The surface we are looking at is a largely helical face with a hydrophobic middle, bordered by a short stretch of strand and by loops carrying charged and polar side chains. It belongs to ABC-three component system middle component 6 from Lactiplantibacillus plantarum, and the binder that covered it was a 124-residue nanobody.

The target sequence: MMLLVNKATRPENTIYHIAALINDVINNSCEGIDFSSLYKVIINKFYDKQQLNSTSYMLALDFLFLVNKINIDKEGKIYVSQKNENN

The starting nanobody: QVQLQESGGGLVQAGGSLRLSCAASGRTDSTSAVGWFRQAPGKEREFVATVMWRSDFTVYADFVKGRFTLSRDNAKNMVYLQMNSLKPEDTAVYYCGASRRLLFALLAAGYDYWGQGTQVTVSS

Predicted structure:
């Protein structure tokens, strides 16, 4: 389903913006981080403990995986993709 | 293999509540997500709510936020969807799905196993 183009979305709530924040946090960590912990870090660091839409958060993770920026291990830890990985 | 069985559907008046149950059996130790989807006649299967099993992270579709609560009982391999403040537009067959994938939990295509569905009908 396509996103309605004419709907006003604050820049901090776009999938692209959320993906950039996730990438920033993960690039500053050498160890994997689970979904819940990463979600909390993003909220605390960039949203001043305000709401972050969890659907947009998950879609941003899907996007980062599709563009080969992140991987997730079978324990649910998210980490920066190593080169030439297929998912 | 994982077998899923939904229950708890029925007929309810607008504003009412229902609790759906999803019983999982078989080899459930590789399950990464368990979610609820729904399908109204003539429409595609639509995401409702899911839990990422290892992290206990729960996600709700925007249209159901605040009205539905997903919970689980690991000892019984059960997942529940408590549906409150039901509206006629919630009328659909509700499906429980299980995924071995680590992502794409908001998409029906990301799920490997499905139950048979339980009908929810909300009268105005």
């Amino acid at each position: 389903m396509m996103l309605l183009v004419n709907k006003a979305t604050r820049p901090e709530n776009t999938i692209y913006h959320i993906a950039a924040l996730i990438n920033d946090v993960i690039n500053n960590s050498c160890e994997g981080i689970d979904f819940s912990s990463l979600y909390k870090v993003i909220i605390n660091k960039f949203y001043d403990k305000q709401q972050l839409n969890s659907t947009s958060y998950m879609l941003a993770l899907d996007f980062l995986f599709l563009v080969n920026k992140i991987n997730i291990d079978k324990e649910g830890k998210i980490y920066v993709s190593q080169k030439n990985e297929n998912n | 293999q994982v077998q899923l069985q939904e229950s708890g559907g029925g007929l309810v008046q607008a504003g009412g509540s229902l609790r759906l149950s999803c019983a999982a059996s078989g080899r459930t130790d590789s399950t990464s997500a368990v979610g609820w989807f729904r399908q109204a006649p003539g429409k595609e299967r639509e995401f409702v709510a899911t839990v990422m099993w290892r992290s206990d992270f729960t996600v709700y579709a925007d249209f159901v936020k605040g009205r539905f609560t997903l919970s689980r009982d690991n000892a019984k391999n059960m997942v529940y969807l408590q549906m409150n403040s039901l509206k006629p537009e919630d009328t659909a067959v509700y499906y429980c799905g299980a995924s071995r994938r680590l992502l794409f939990a908001l998409l029906a295509a990301g799920y490997d196993y499905w139950g048979q569905g339980t009908q929810v009908t909300v009268s105005s």

Residues are numbered sequentially along each chain, with no antibody scheme. Every structure and binding outcome here was computed, not measured. The nanobody met the target mainly through its CDR2 and CDR3 loops, and a script made each trial's swaps on the best design so far.

## Trial 1: Leu106 to Arg

In this run, swapping Leu106 to Arg was predicted to compromise binding severely. The CDR3 leucine had rested against the target's Thr55, Met58 and Leu59, whereas the arginine variant could not be placed reliably on the target. A mostly nonpolar patch probably had little to offer a long, charged side chain. The leucine stayed.

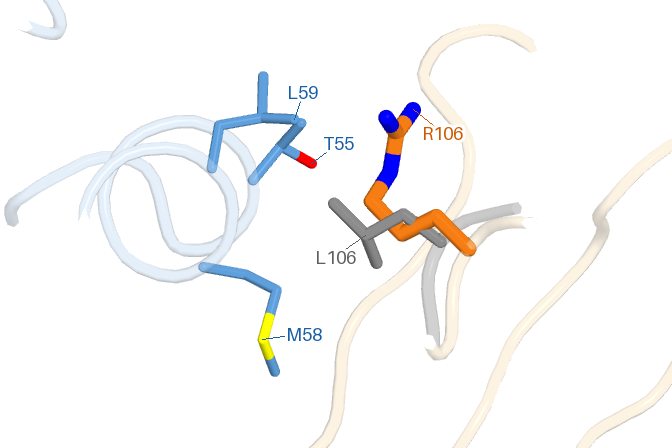
Leu106 to Arg beside the target's Thr55, Met58 and Leu59, with the old side chain gray, the new one orange and target residues blue. Each close-up shows one of several predicted models, with close polar atoms joined by dashes; only those that persist from model to model count as bonds in the text.

## Trial 2: Phe57 to Ala

The bottom line on Phe57 to Ala was far poorer predicted binding. In CDR2, the ring had spread across the target's Phe35, Ser36, Tyr39, Tyr57 and Met58. With only a methyl group left, no dependable binding arrangement emerged, suggesting that this partly aromatic surface needed covering. The swap was dropped.

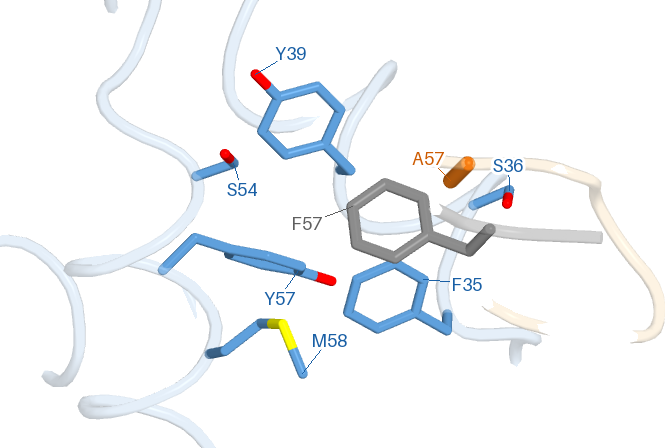
Phe57 to Ala, with target residues including Phe35, Tyr39 and Met58.

## Trial 3: Phe57 to Tyr

With Phe57 to Tyr, the nanobody was expected to bind more loosely. The new ring touched the target's Ser54, Tyr57 and Met58 but left Phe35, Ser36 and Tyr39. The binder's Arg54 and Ser55 also lost their contacts with the target's Glu75 and Phe35, respectively. Accommodating the hydroxyl may have shifted the loop, and phenylalanine was retained.

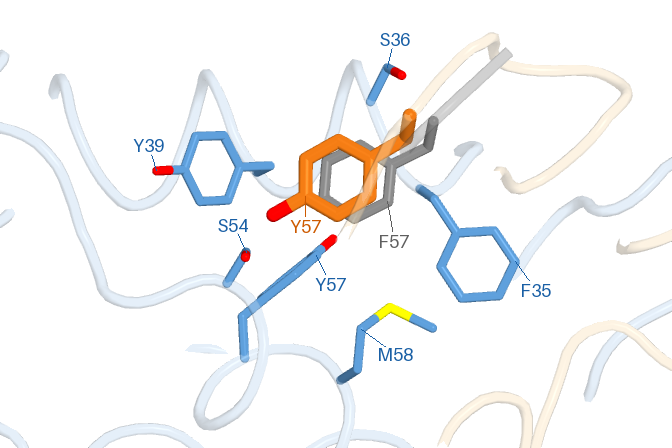
Phe57 to Tyr, with the target's Phe35, Tyr39, Ser54, Tyr57 and Met58.

## Trial 4: Arg54 to Lys and Leu103 to Asn

The variant combining Arg54 to Lys and Leu103 to Asn showed essentially unchanged predicted binding. In CDR2, lysine preserved the positive charge and the contact with the target's Glu75. In CDR3, leucine had touched the target's Phe35, Leu61, Phe65 and Ile72, while asparagine reached only Phe65. Some of that packing was apparently dispensable, but neither swap was kept.

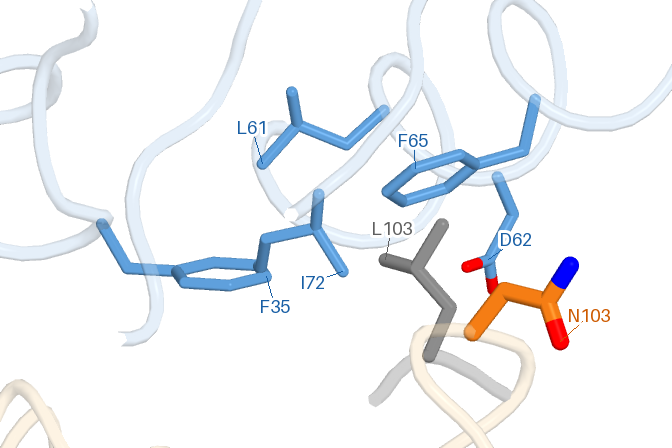
Leu103 to Asn, with the target's Phe35, Leu61, Phe65 and Ile72.

## Trial 5: Ser55 to Asp and Thr58 to Ser

In the model, Ser55 to Asp with Thr58 to Ser appeared neutral. The CDR2 serine had leaned on the target's Asp34 and Phe35. Aspartate added hydrogen bonds to the backbone of Phe35 and Ser36 but brought its negative charge near Asp34, so gain and cost may have cancelled. The binder's position 58 went from no steady contact to grazing the target's Ser54. Both swaps were set aside.

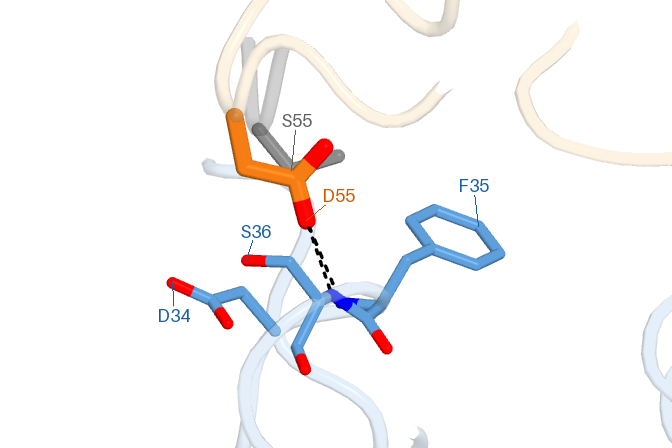
Ser55 to Asp, with the target's Asp34, Phe35 and Ser36.

## Trial 6: Leu103 to Tyr and Phe104 to Asn

For Leu103 to Tyr with Phe104 to Asn, the verdict was little change in predicted binding. Of leucine's partners on the target, tyrosine kept only Phe65. Next door in CDR3, asparagine preserved a backbone hydrogen bond to the target's Asp62 but gave up phenylalanine's packing against Asp62, Phe65 and Leu66. The contacts did not explain why these losses were tolerated. The pair was not carried forward.

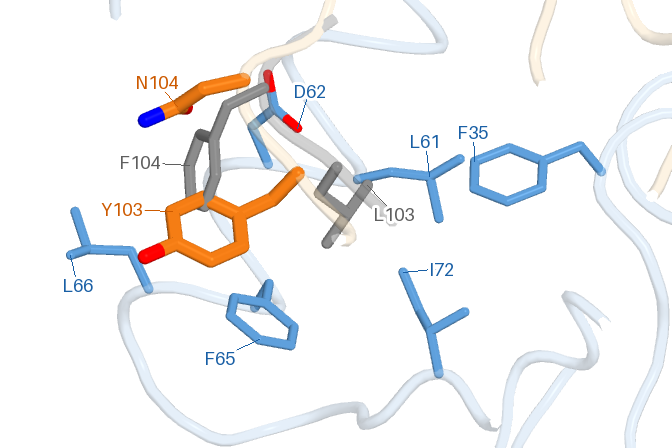
Leu103 to Tyr and Phe104 to Asn, with the target's Asp62, Phe65, Leu66 and Ile72.

## Trial 7: Phe104 to Ser

As for Phe104 to Ser, the modelled grip on the target loosened. The backbone hydrogen bond to the target's Asp62 survived, but the packing on Asp62, Phe65 and Leu66 disappeared. Lost hydrophobic cover was a plausible cost, though an incomplete explanation, since asparagine had shed the same contacts when paired with Tyr103. Phenylalanine stayed.

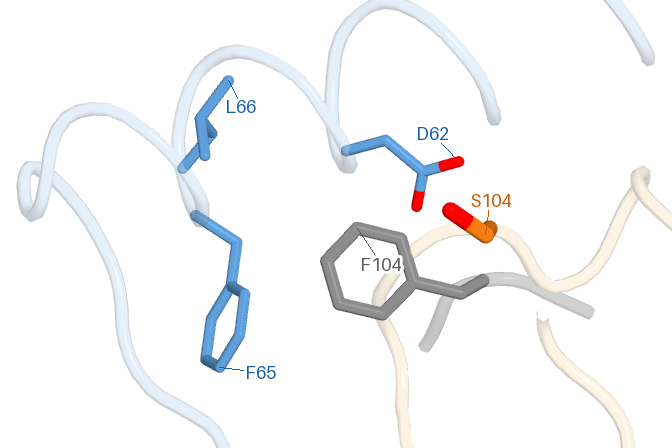
Phe104 to Ser, with the target's Asp62, Phe65 and Leu66.

## Trial 8: Met52 to Tyr

The Met52 to Tyr variant showed better predicted binding. Both side chains at this CDR2 position lay against the target's Phe35 and Met58, but a broad, rigid ring may have fitted them more snugly. Nearby, the binder's Leu102 took over from Leu103 in touching Phe35, and its Val59 lost contact with Met58. This became the best design so far.

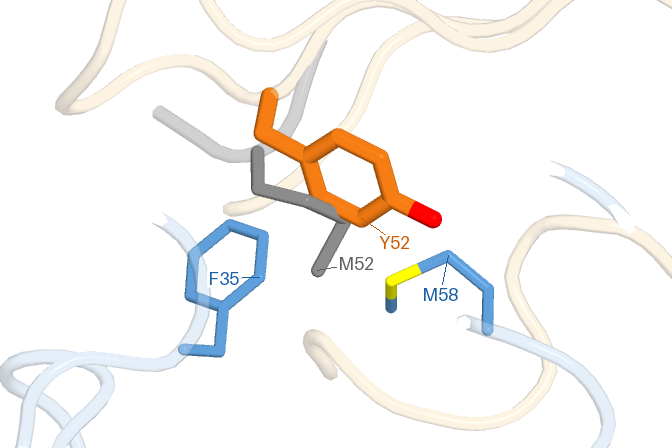
Met52 to Tyr, with the target's Phe35 and Met58.

## Trial 9: Leu102 to Ile and Leu103 to Tyr

By the calculations, Leu102 to Ile with Leu103 to Tyr made no real difference. Isoleucine, similar in size and just as nonpolar, kept leucine's contacts with the target's Phe35 and Ile72. Tyrosine held on to Phe65 and Ile72, traded Leu61 for Asn71, and hydrogen-bonded to the backbone of Ile72. That extra bond brought the pair no evident advantage, so both leucines remained.

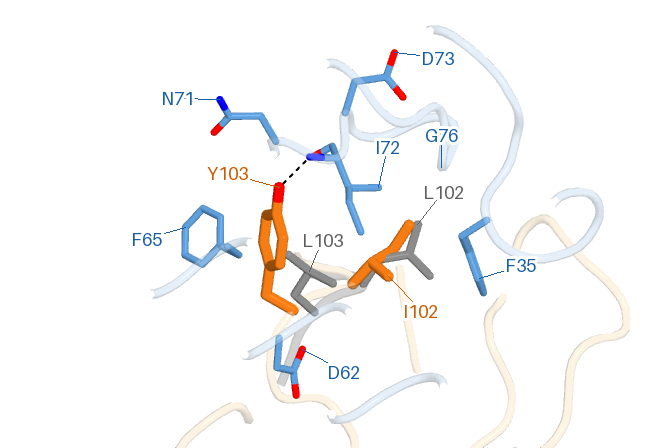
Leu102 to Ile and Leu103 to Tyr, with the target's Phe35, Phe65, Asn71 and Ile72.

## Trial 10: Phe104 to Met

The upshot of Phe104 to Met was poorer predicted binding. Methionine kept the backbone hydrogen bond to the target's Asp62 and still packed on Asp62, Phe65 and Leu66, so the contacts alone gave no explanation. Perhaps a flexible chain matched this patch less well than a flat ring. The swap was discarded.

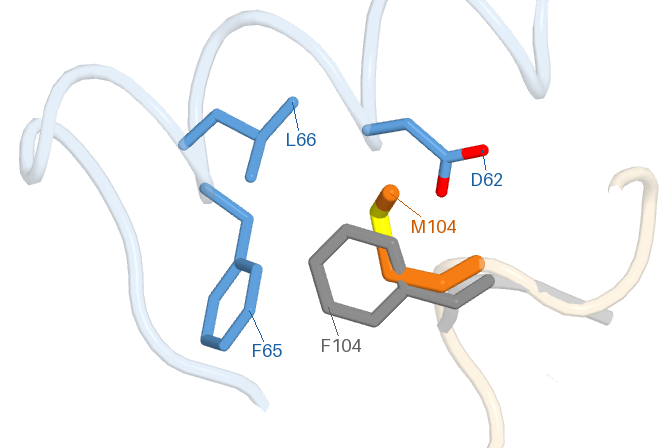
Phe104 to Met, with the target's Asp62, Phe65 and Leu66.

## Trial 11: Phe104 to Lys

With Phe104 to Lys, the nanobody was predicted to bind less tightly. Lysine formed a salt bridge with the target's Asp62, but the backbone hydrogen bond went, as did the packing on Phe65 and Leu66. Pairing the charges evidently did not repay those losses, and phenylalanine remained.

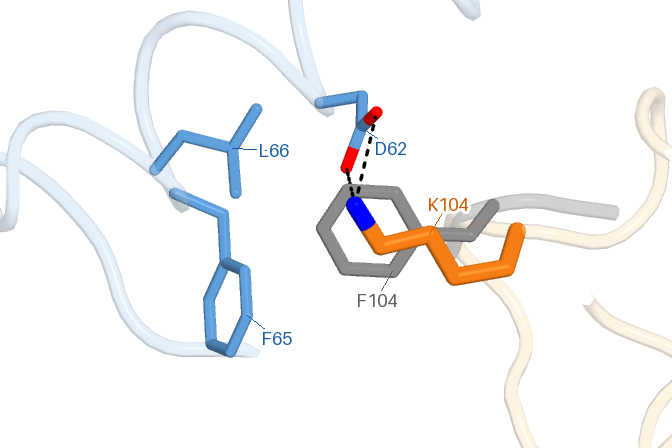
Phe104 to Lys, with the target's Asp62, Phe65 and Leu66.

## Trial 12: Arg54 to Leu

The Arg54 to Leu variant showed about the same computed binding. By this stage the arginine only brushed the target's Lys74 and Glu75, and leucine did likewise. Its charge seemed to contribute little at this edge of the interface. The swap was not adopted.

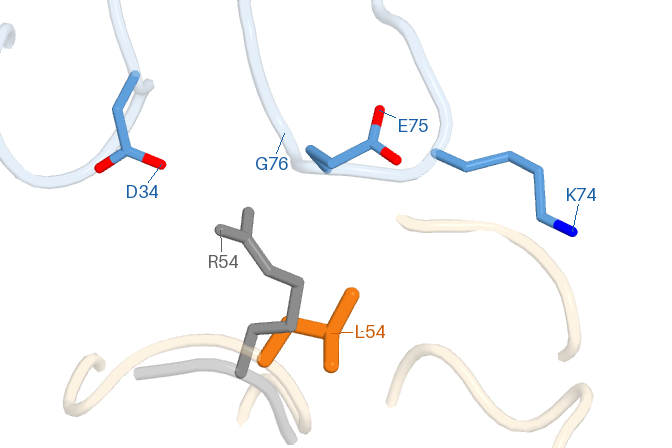
Arg54 to Leu, with the target's Lys74 and Glu75.

## Trial 13: Phe57 to Leu

In the prediction, Phe57 to Leu appeared to weaken binding. Leucine still reached the target's Phe35, Tyr39 and Met58, but not Ser36, Ser54 or Tyr57. Taken with alanine and tyrosine, this suggested a site suited to a full ring without a polar tip. Phe57 was kept.

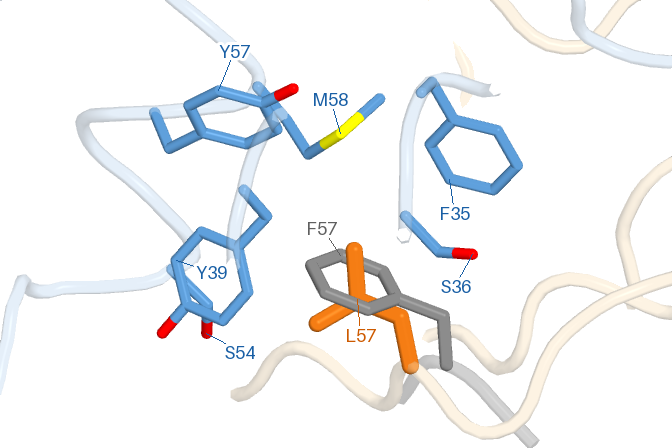
Phe57 to Leu, with the target's Phe35, Ser36, Tyr39, Ser54, Tyr57 and Met58.

## Trial 14: Arg54 to Asn

The bottom line on Arg54 to Asn was that predicted binding was largely unaffected. Where arginine had skimmed the target's Lys74 and Glu75, the shorter asparagine skimmed only Lys74. Such light contact probably explained why charged, nonpolar and polar side chains had all been tolerated. Arginine stayed in place.

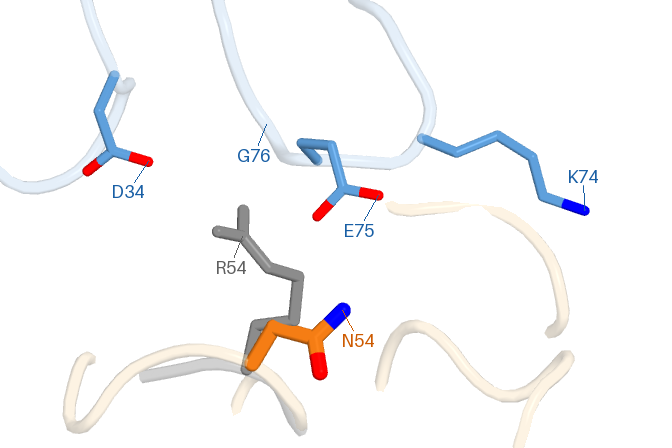
Arg54 to Asn, with the target's Lys74 and Glu75.

## Trial 15: Tyr52 to Val and Phe104 to His

Turning to Tyr52 to Val with Phe104 to His, the modelled binding was far looser. Valine still touched the target's Phe35 and Met58, with a smaller side chain. Histidine kept the backbone hydrogen bond to the target's Asp62 but packed only on Leu66. The binder's Leu103 lost Leu61 and Ile72, while its Val59 regained Met58. Both loops may have fitted less well, though the blame could not be divided. Neither swap was retained.

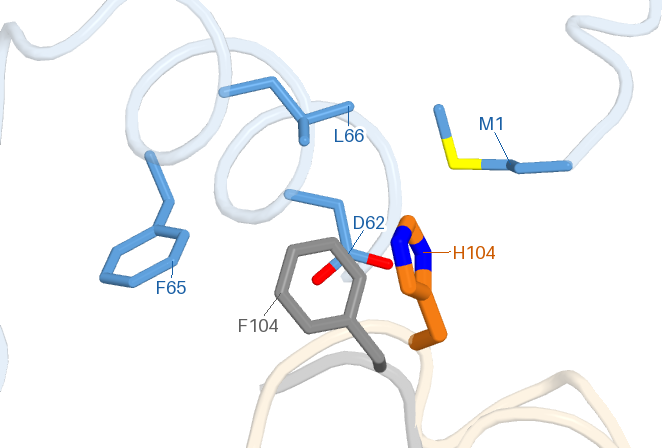
Phe104 to His, with the target's Asp62, Phe65 and Leu66.

## Trial 16: Ser55 to Gln

The Ser55 to Gln variant showed stronger predicted binding. Serine had by now only grazed the target's Phe35 and Ser36. Glutamine packed against both and hydrogen-bonded to Asp34 and the backbone of Glu75, while the binder's Arg54 gained a salt bridge with Glu75. A longer, uncharged amide seemed well suited to linking these acidic loops. This was now the best design so far.

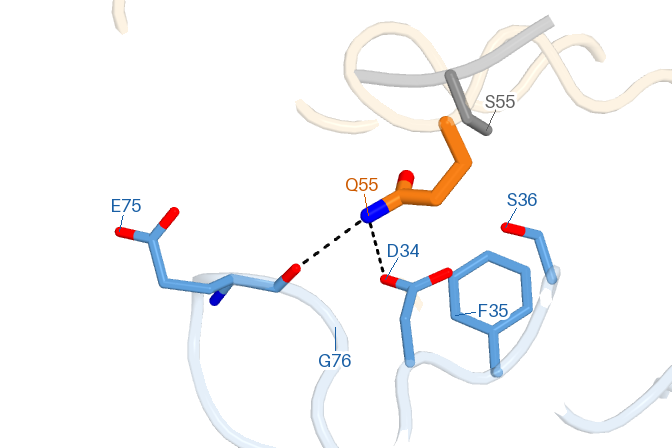
Ser55 to Gln, with the target's Asp34, Phe35, Ser36 and Glu75.

## Trial 17: Trp53 to Tyr and Ala105 to Leu

According to the model, Trp53 to Tyr with Ala105 to Leu appeared to boost binding. Neither position, one in CDR2 and one in CDR3, touched the target steadily before or after. The binder's Arg54 went from a salt bridge to simple packing on Glu75, and its Phe57 and Leu103 lost the target's Met58 and Leu61, respectively. These contacts did not explain the gain, which may have come from loop shape. Both swaps were carried forward, with neither earning separate credit.

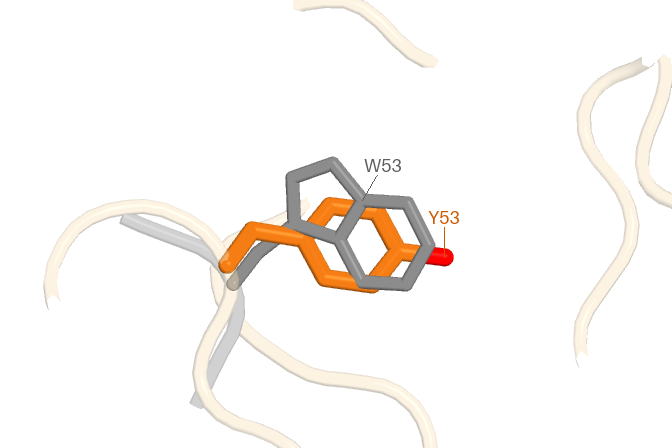
Trp53 to Tyr, with no target residue close enough to be drawn.

## Trial 18: Gln55 to Asp

The verdict on Gln55 to Asp was much poorer predicted binding. Aspartate hydrogen-bonded to the target's Ser36 and to the backbone of Phe35 and Ser36, but lost glutamine's bonds to Asp34 and Glu75 and sat near Asp34's like charge. The binder's Leu102 left Phe35, although its Phe57 and Val59 gained packing. Aspartate had been neutral in trial 5, but there it replaced serine, alongside another swap, and probably had less to lose. Glutamine stayed.

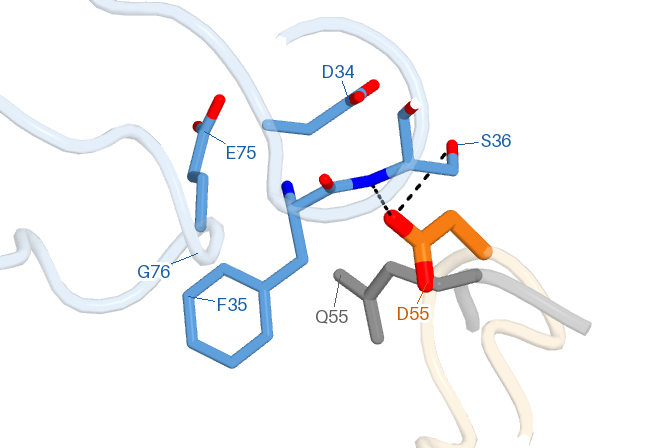
Gln55 to Asp, with the target's Asp34, Phe35, Ser36 and Glu75.

## What this target wants from a binder

The best design overall came from trial 17 and carried Met52 to Tyr, Trp53 to Tyr, Ser55 to Gln and Ala105 to Leu. Its interface was modelled with confidence, and its predicted binding was far better than the starting nanobody's.

The final sequence: QVQLQESGGGLVQAGGSLRLSCAASGRTDSTSAVGWFRQAPGKEREFVATVYYRQDFTVYADFVKGRFTLSRDNAKNMVYLQMNSLKPEDTAVYYCGASRRLLFLLLAAGYDYWGQGTQVTVSS

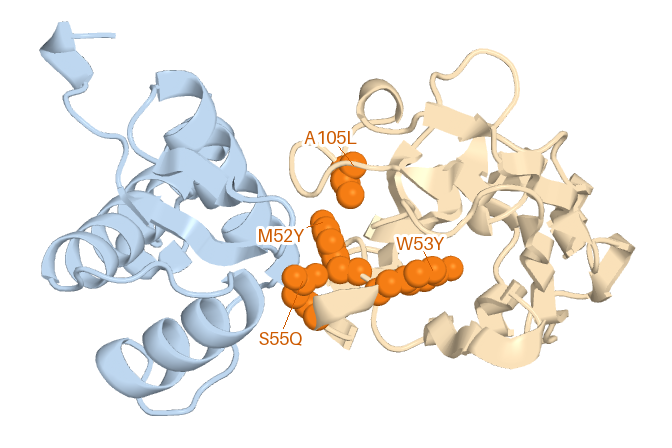
The whole final complex, with the target pale blue, the binder pale orange and side chains that differ from the start as orange spheres.

The predictions favored hydrophobic cover across the middle of the site. On the binder, that meant Tyr52 against the target's Phe35 and Met58, Phe57 against Phe35, Ser36 and Tyr39, Phe104 against Phe65 and Leu66 with its backbone bonded to the target's Asp62, and Leu106 against Thr55 and Leu59. At the acidic rim, they favored the long, neutral Gln55, reaching the target's Asp34 and Glu75.

The binder's position 54 was permissive, and positions 102 and 103 tolerated the paired swaps tried. Tyr53 and Leu105 were favored together, for reasons that remained unclear. The binder's Val59 packing and the hydrogen bond from its framework Asp62 to the target's Asn53 persisted, but neither residue was varied.

The predictions argued against arginine at binder position 106, against shrinking Phe57 or adding a hydroxyl to it, and against trading Gln55 for an acid beside the target's Asp34. They also disfavored every lone replacement tried for Phe104, even one that offered a salt bridge.